Q: The target is small ribosomal subunit protein bS16 from Termititenax: MRYFVEVKFVSVKIKLKRTGKKHQPYYRVIAIDSRKALSSGEYLDNLGFYNPAVKPAAFQVDVEKLQKWQKNGALPSERVAKLLKKAGI

The starting binder is an antibody Fv: VH: QVQLVQSGGEVKKPGASVKVSCKASGYPAIISSASWVRQAPGQGLEWMGWILNDDGETKYAQKVQGRVSMTIDTHTSTANMELRSLRSDDTAVYYCAKELIIISSDGEPSMKRVWGQGTTVTVSS VL: DVVMTQSPLSLPVTLGQPASISCRSSQSLVDSNGNNQLSWFQQRPGQSPRRLIYKASYRVSGVPDRFSGSGSGTDFTLKISRVEAEDVGVYYCMQTLQKPRTFGGGTKVEIK

Where do they meet?

A: The heavy chain's CDR-H3 pairs with the backbone of target F59 through V63 and reaches toward K86 and I89. Target D62 and E64 provide polar anchors. All outcomes here are predictions drawn from modeled target–binder complexes, not measurements. Binder residues are marked HC (heavy chain) or LC (light chain), unmarked residues are the target's, and numbering is sequential along each chain.

Q: What happens with HC P28A and HC D54Q together?

A: Predicted binding is about the same, so the parent sequence stays. HC A28 rests against F49 as proline does. HC Q54 gives up a salt bridge to K68 but removes a negative charge near D45, effects that may cancel.

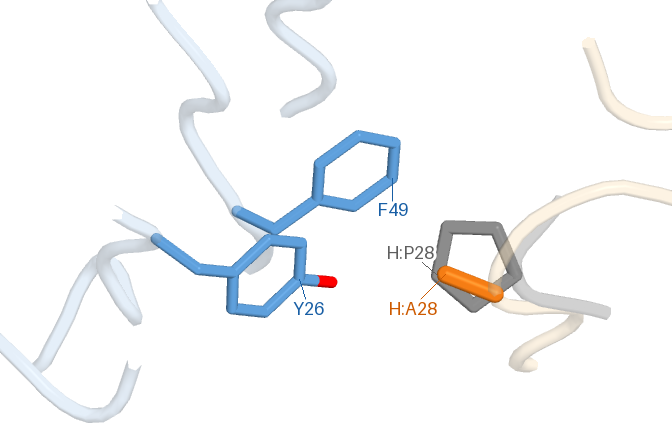
HC P28A near target Y26 and F49, with the old side chain gray, the new one orange and target residues blue. These views use one predicted model apiece and draw its polar contacts as dashes; the text goes by what most predictions agree on, which may be fewer bonds.

Q: And HC D54S alone?

A: It is computed to be neutral and is not kept. Serine only grazes D45, K65 and K68, again suggesting that aspartate's attraction and repulsion roughly balance.

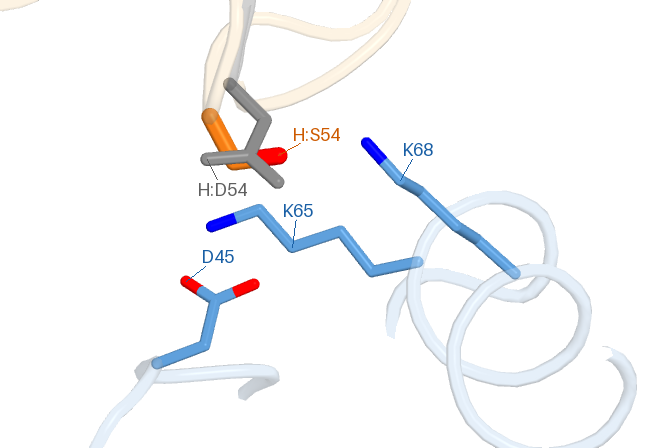
HC D54S with target D45, K65 and K68.

Q: How does LC K99R fare?

A: This candidate is a poorer predicted binder. Either CDR-L3 side chain forms a salt bridge with E64, and LC R101 gains a hydrogen bond to Q67, so the contacts don't explain the decline.

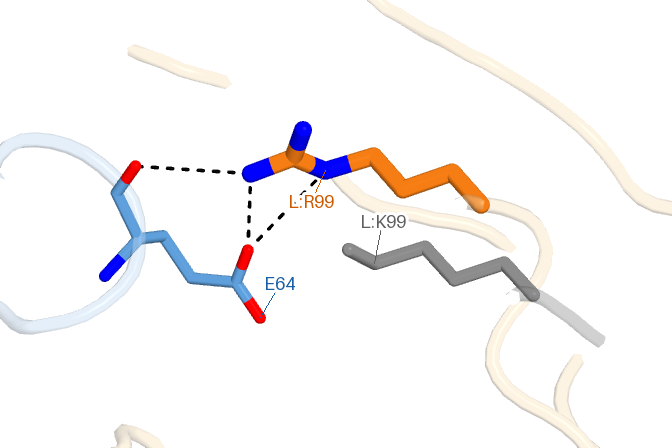
LC K99R beside target E64.

Q: What about HC S32I with HC P109S?

A: The pair is computed to be strongly unfavorable, with no reliable placement on the target. In the parent sequence, HC S32 in CDR-H1 hydrogen-bonds to D62, and HC P109 in CDR-H3 lies against K86. Isoleucine lacks the hydroxyl, and serine offers less nonpolar surface than proline; either could be responsible.

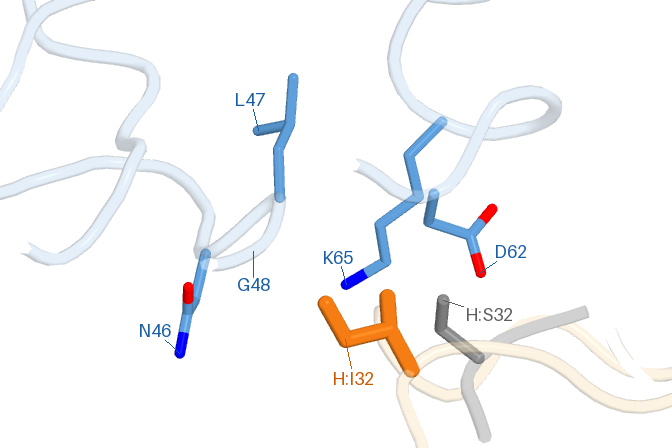
HC S32I among target N46, L47, G48, D62 and K65.

Q: What does HC E99F do in CDR-H3?

A: It gives a poorer predicted binder. The backbone hydrogen bond and packing with V63 survive, but E64 loses its contacts with HC S33 and LC K99 and pairs with HC R113. That rearrangement may be the cost.

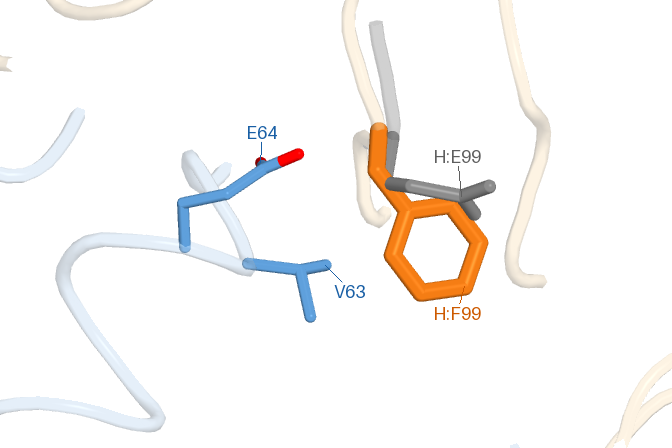
HC E99F with target V63 and E64.

Q: And HC I103L, further along that loop?

A: The prediction hardly moves, and the parent sequence stands. Leucine keeps the packing and backbone hydrogen bond with F59 and also touches A57, so either aliphatic shape seems to fit.

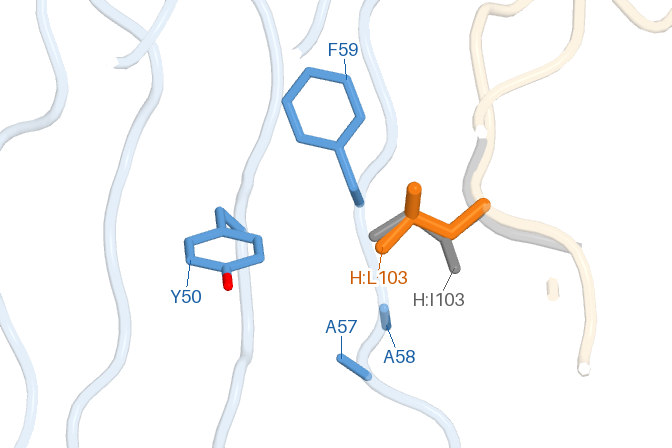
HC I103L near target Y50, A57, A58 and F59.

Q: How about HC P109F?

A: This is a better predicted binder and becomes the parent sequence. Where proline meets only K86, phenylalanine also reaches F59, L83 and A87. The large ring probably covers a hydrophobic patch that proline leaves open.

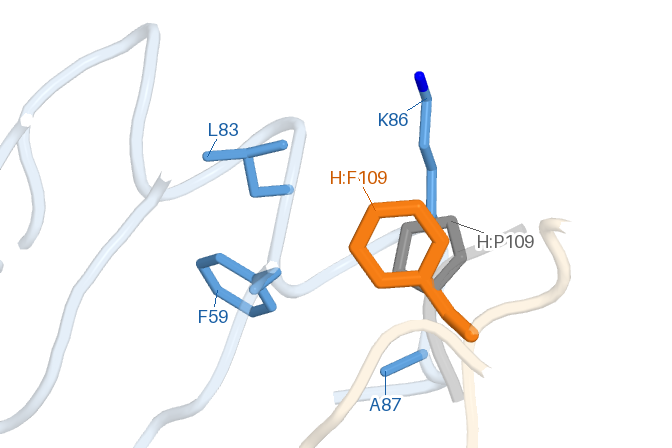
HC P109F with target F59, L83, K86 and A87.

Q: What comes of HC D54S plus HC F109I?

A: Together they are computed to be unfavorable. HC S54 loses the K68 salt bridge, while HC I109 touches the same residues as the ring. Since HC D54S alone is neutral in the starting design, the likelier cause is isoleucine covering the patch less fully.

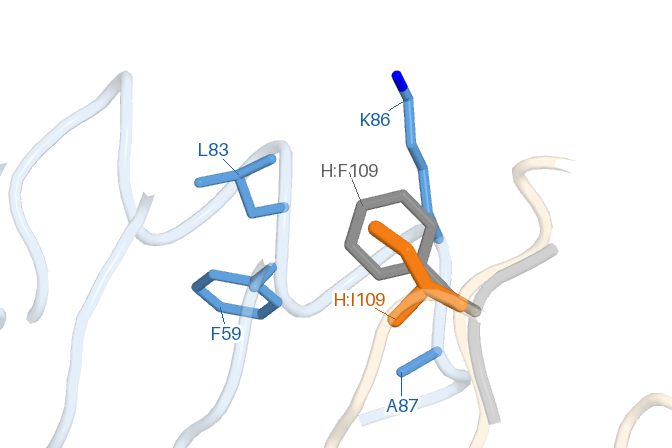
HC F109I with target F59, L83, K86 and A87.

Q: And HC D54S plus LC K55G?

A: This combination is computed to be favorable, and both changes enter the parent sequence. Neither position now holds a steady contact: the K68 salt bridge goes, as does the hydrogen bond from LC K55 in CDR-L2 to the G88 backbone. LC R101 gains a hydrogen bond to Q67, but that also appears in poorer candidates. The contacts leave the gain unexplained, and LC K55G is never seen alone.

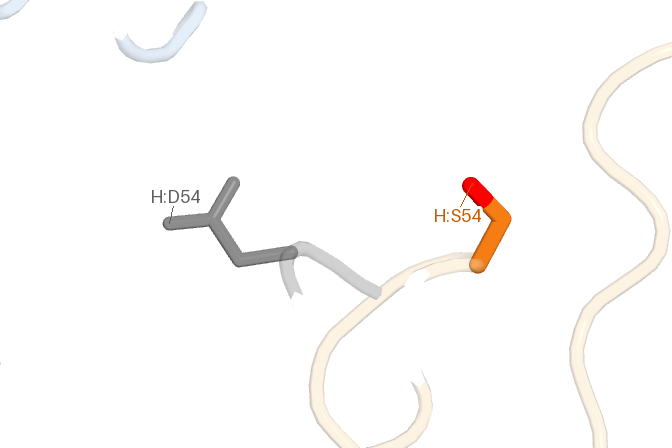
HC D54S, with the old binder laid onto the new pose and no target residue close enough to draw.

Q: What about HC I101W with HC F109L?

A: The result is a much poorer predicted binder. HC I101 nestles among F59, V61, V63 and I89. Tryptophan keeps the backbone hydrogen bond to V61 but trades packing against F59 and V61 for A87, and HC M111 loses I89. HC L109 meanwhile exchanges L83 for L84. Crowding by tryptophan is plausible, though losing the phenylalanine may also matter.

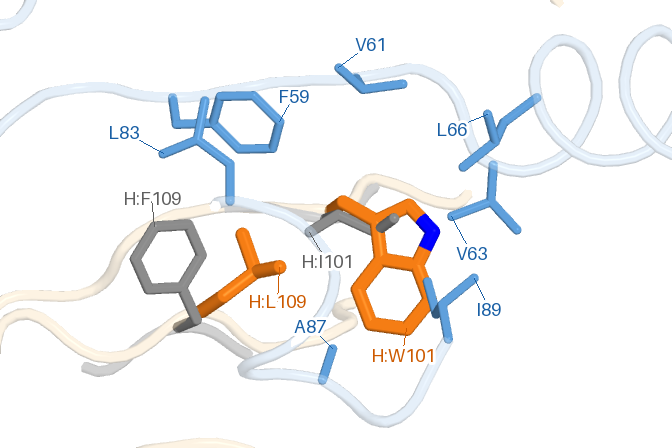
HC I101W and HC F109L amid target F59, V61, V63, L83, A87 and I89.

Q: How does HC L100G turn out?

A: It is computed to be highly unfavorable. Leucine's packing against Q60 disappears, and the interface shifts: new contacts form elsewhere, but HC S33 loses a hydrogen bond to D62 and HC L52 leaves E64. Flexible glycine may loosen the stretch of CDR-H3 that pairs with the target.

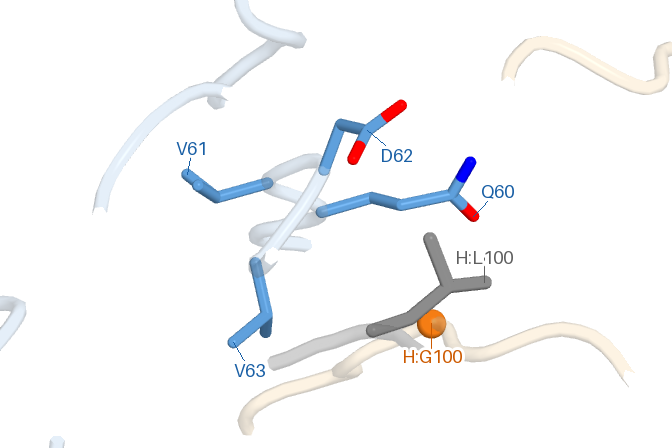
HC L100G alongside target Q60, V61, D62 and V63.

Q: What is the effect of HC S32F?

A: It makes a poorer predicted binder. The ring adds contacts with N46, L47 and G48 but cannot hydrogen-bond to D62. Extra packing apparently doesn't repay a carboxylate for losing a polar partner.

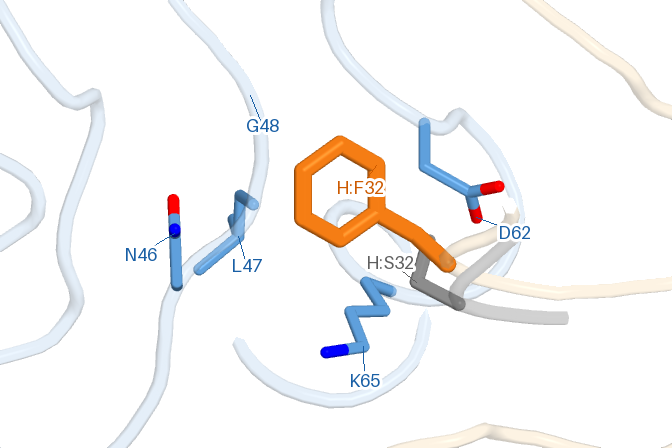
HC S32F among target N46, L47, G48, D62 and K65.

Q: And HC I101Y?

A: That change is computed to be unfavorable. Like tryptophan, tyrosine retains the backbone hydrogen bond and touches V63 and I89, yet loses packing against F59 and V61. This pocket seems ill suited to large rings.

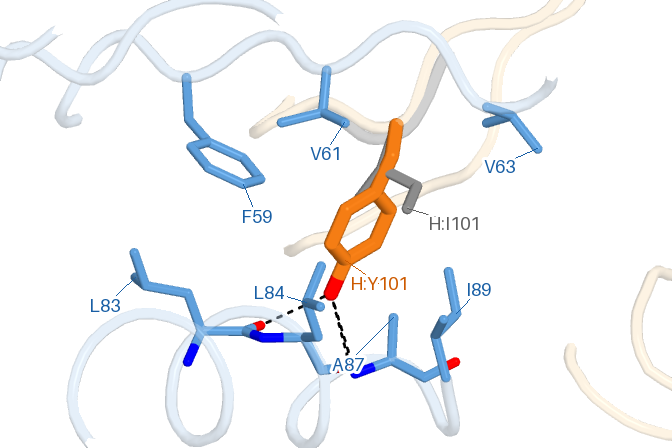
HC I101Y amid target F59, V61, V63, A87 and I89.

Q: What happens with HC I101L and HC S105N?

A: This candidate is a far poorer predicted binder. HC L101 gains A87 but no longer packs against V61 or V63, while HC position 105 only brushes P56 either way. That points toward isoleucine's branching as important, although the changes aren't separated.

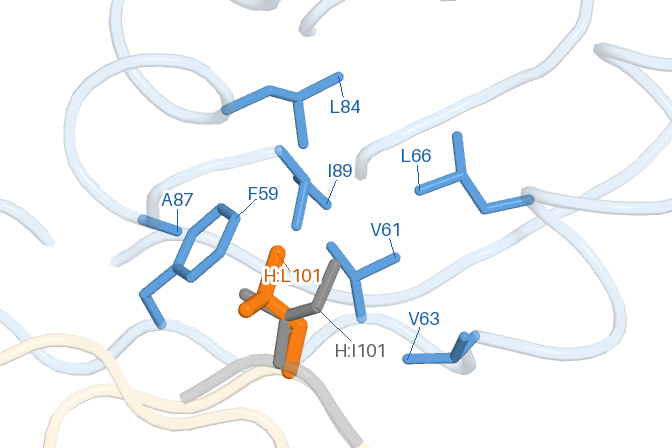
HC I101L amid target F59, V61, V63, A87 and I89.

Q: How about HC Y27E with HC I103L?

A: The pair is computed to be unfavorable by a wide margin. HC L103 preserves the contacts with A57 and F59 and is neutral alone in the starting design, so suspicion falls on HC Y27E. Both tyrosine and glutamate merely skim the target there; perhaps the ring supports the shape of CDR-H1.

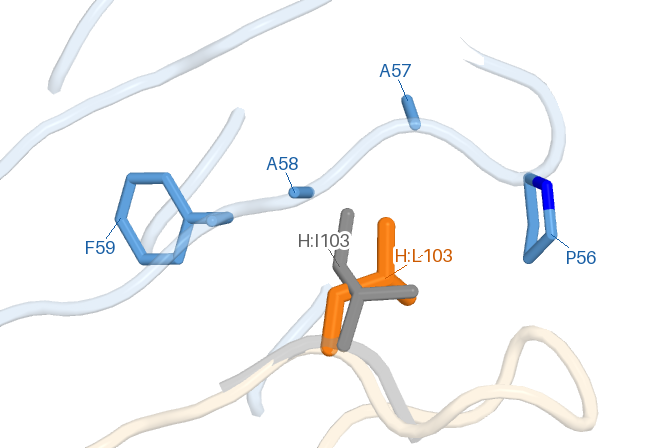
HC I103L near target P56, A57, A58 and F59.

Q: What does HC P28G do?

A: It yields a better predicted binder, which becomes the parent sequence. Proline's contact with F49 gives way to a backbone hydrogen bond to Q60, and HC Y27 settles against A58. Glycine may permit a backbone shape less accessible to proline or alanine, both of which simply rest on F49.

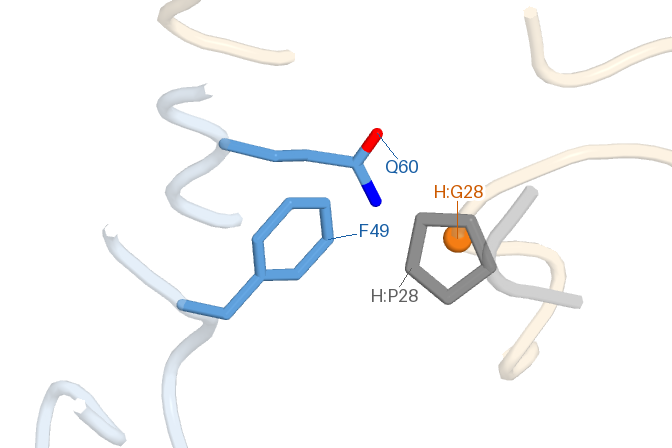
HC P28G with target F49 and Q60.

Q: And HC K98Y?

A: It is computed to be severely unfavorable, and no dependable complex emerges. HC K98, at the base of CDR-H3, forms a salt bridge with D62. Tyrosine removes the charge and adds bulk, probably disrupting that anchor.

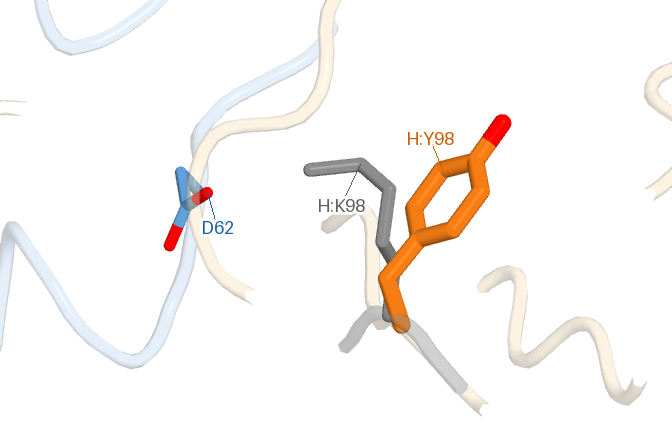
HC K98Y beside target D62, with the variant laid onto the earlier design's pose.

Q: Which design comes out best overall?

A: The one carrying HC P28G, HC D54S, HC P109F and LC K55G. It is a far better predicted binder than the start, with a confidently modeled interface: VH: QVQLVQSGGEVKKPGASVKVSCKASGYGAIISSASWVRQAPGQGLEWMGWILNSDGETKYAQKVQGRVSMTIDTHTSTANMELRSLRSDDTAVYYCAKELIIISSDGEFSMKRVWGQGTTVTVSS VL: DVVMTQSPLSLPVTLGQPASISCRSSQSLVDSNGNNQLSWFQQRPGQSPRRLIYGASYRVSGVPDRFSGSGSGTDFTLKISRVEAEDVGVYYCMQTLQKPRTFGGGTKVEIK

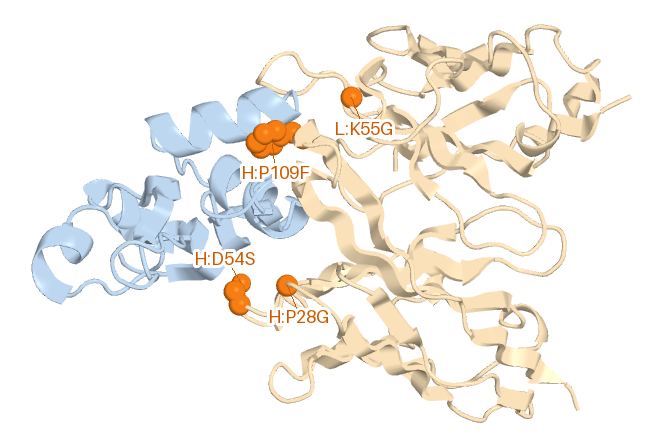
The whole final complex, target pale blue and binder pale orange, with side chains that differ from the start as orange spheres.

Q: So what does this target want from a binder?

A: The predictions favor a CDR-H3 that pairs with the backbone of F59, V61 and V63 and presents well-fitted hydrophobic side chains: HC L100 against Q60, beta-branched HC I101 in the central pocket, isoleucine or leucine at HC 103, and aromatic HC F109 across F59, L83, K86 and A87.

Around that core, they favor polar partners for the target's acids: HC K98, HC S32 and HC S33 for D62, and HC W50, LC K99 and LC R101 for E64. Glycine suits HC 28, probably with tyrosine retained beside it, while the charges at HC 54 and LC 55 appear dispensable.

They argue against aromatic replacements at HC 32, 98, 99 and 101, glycine at HC 100 and arginine at LC 99. Added bulk is expected to help where it covers open hydrophobic surface, and to hurt where it displaces a polar anchor or an already snug side chain.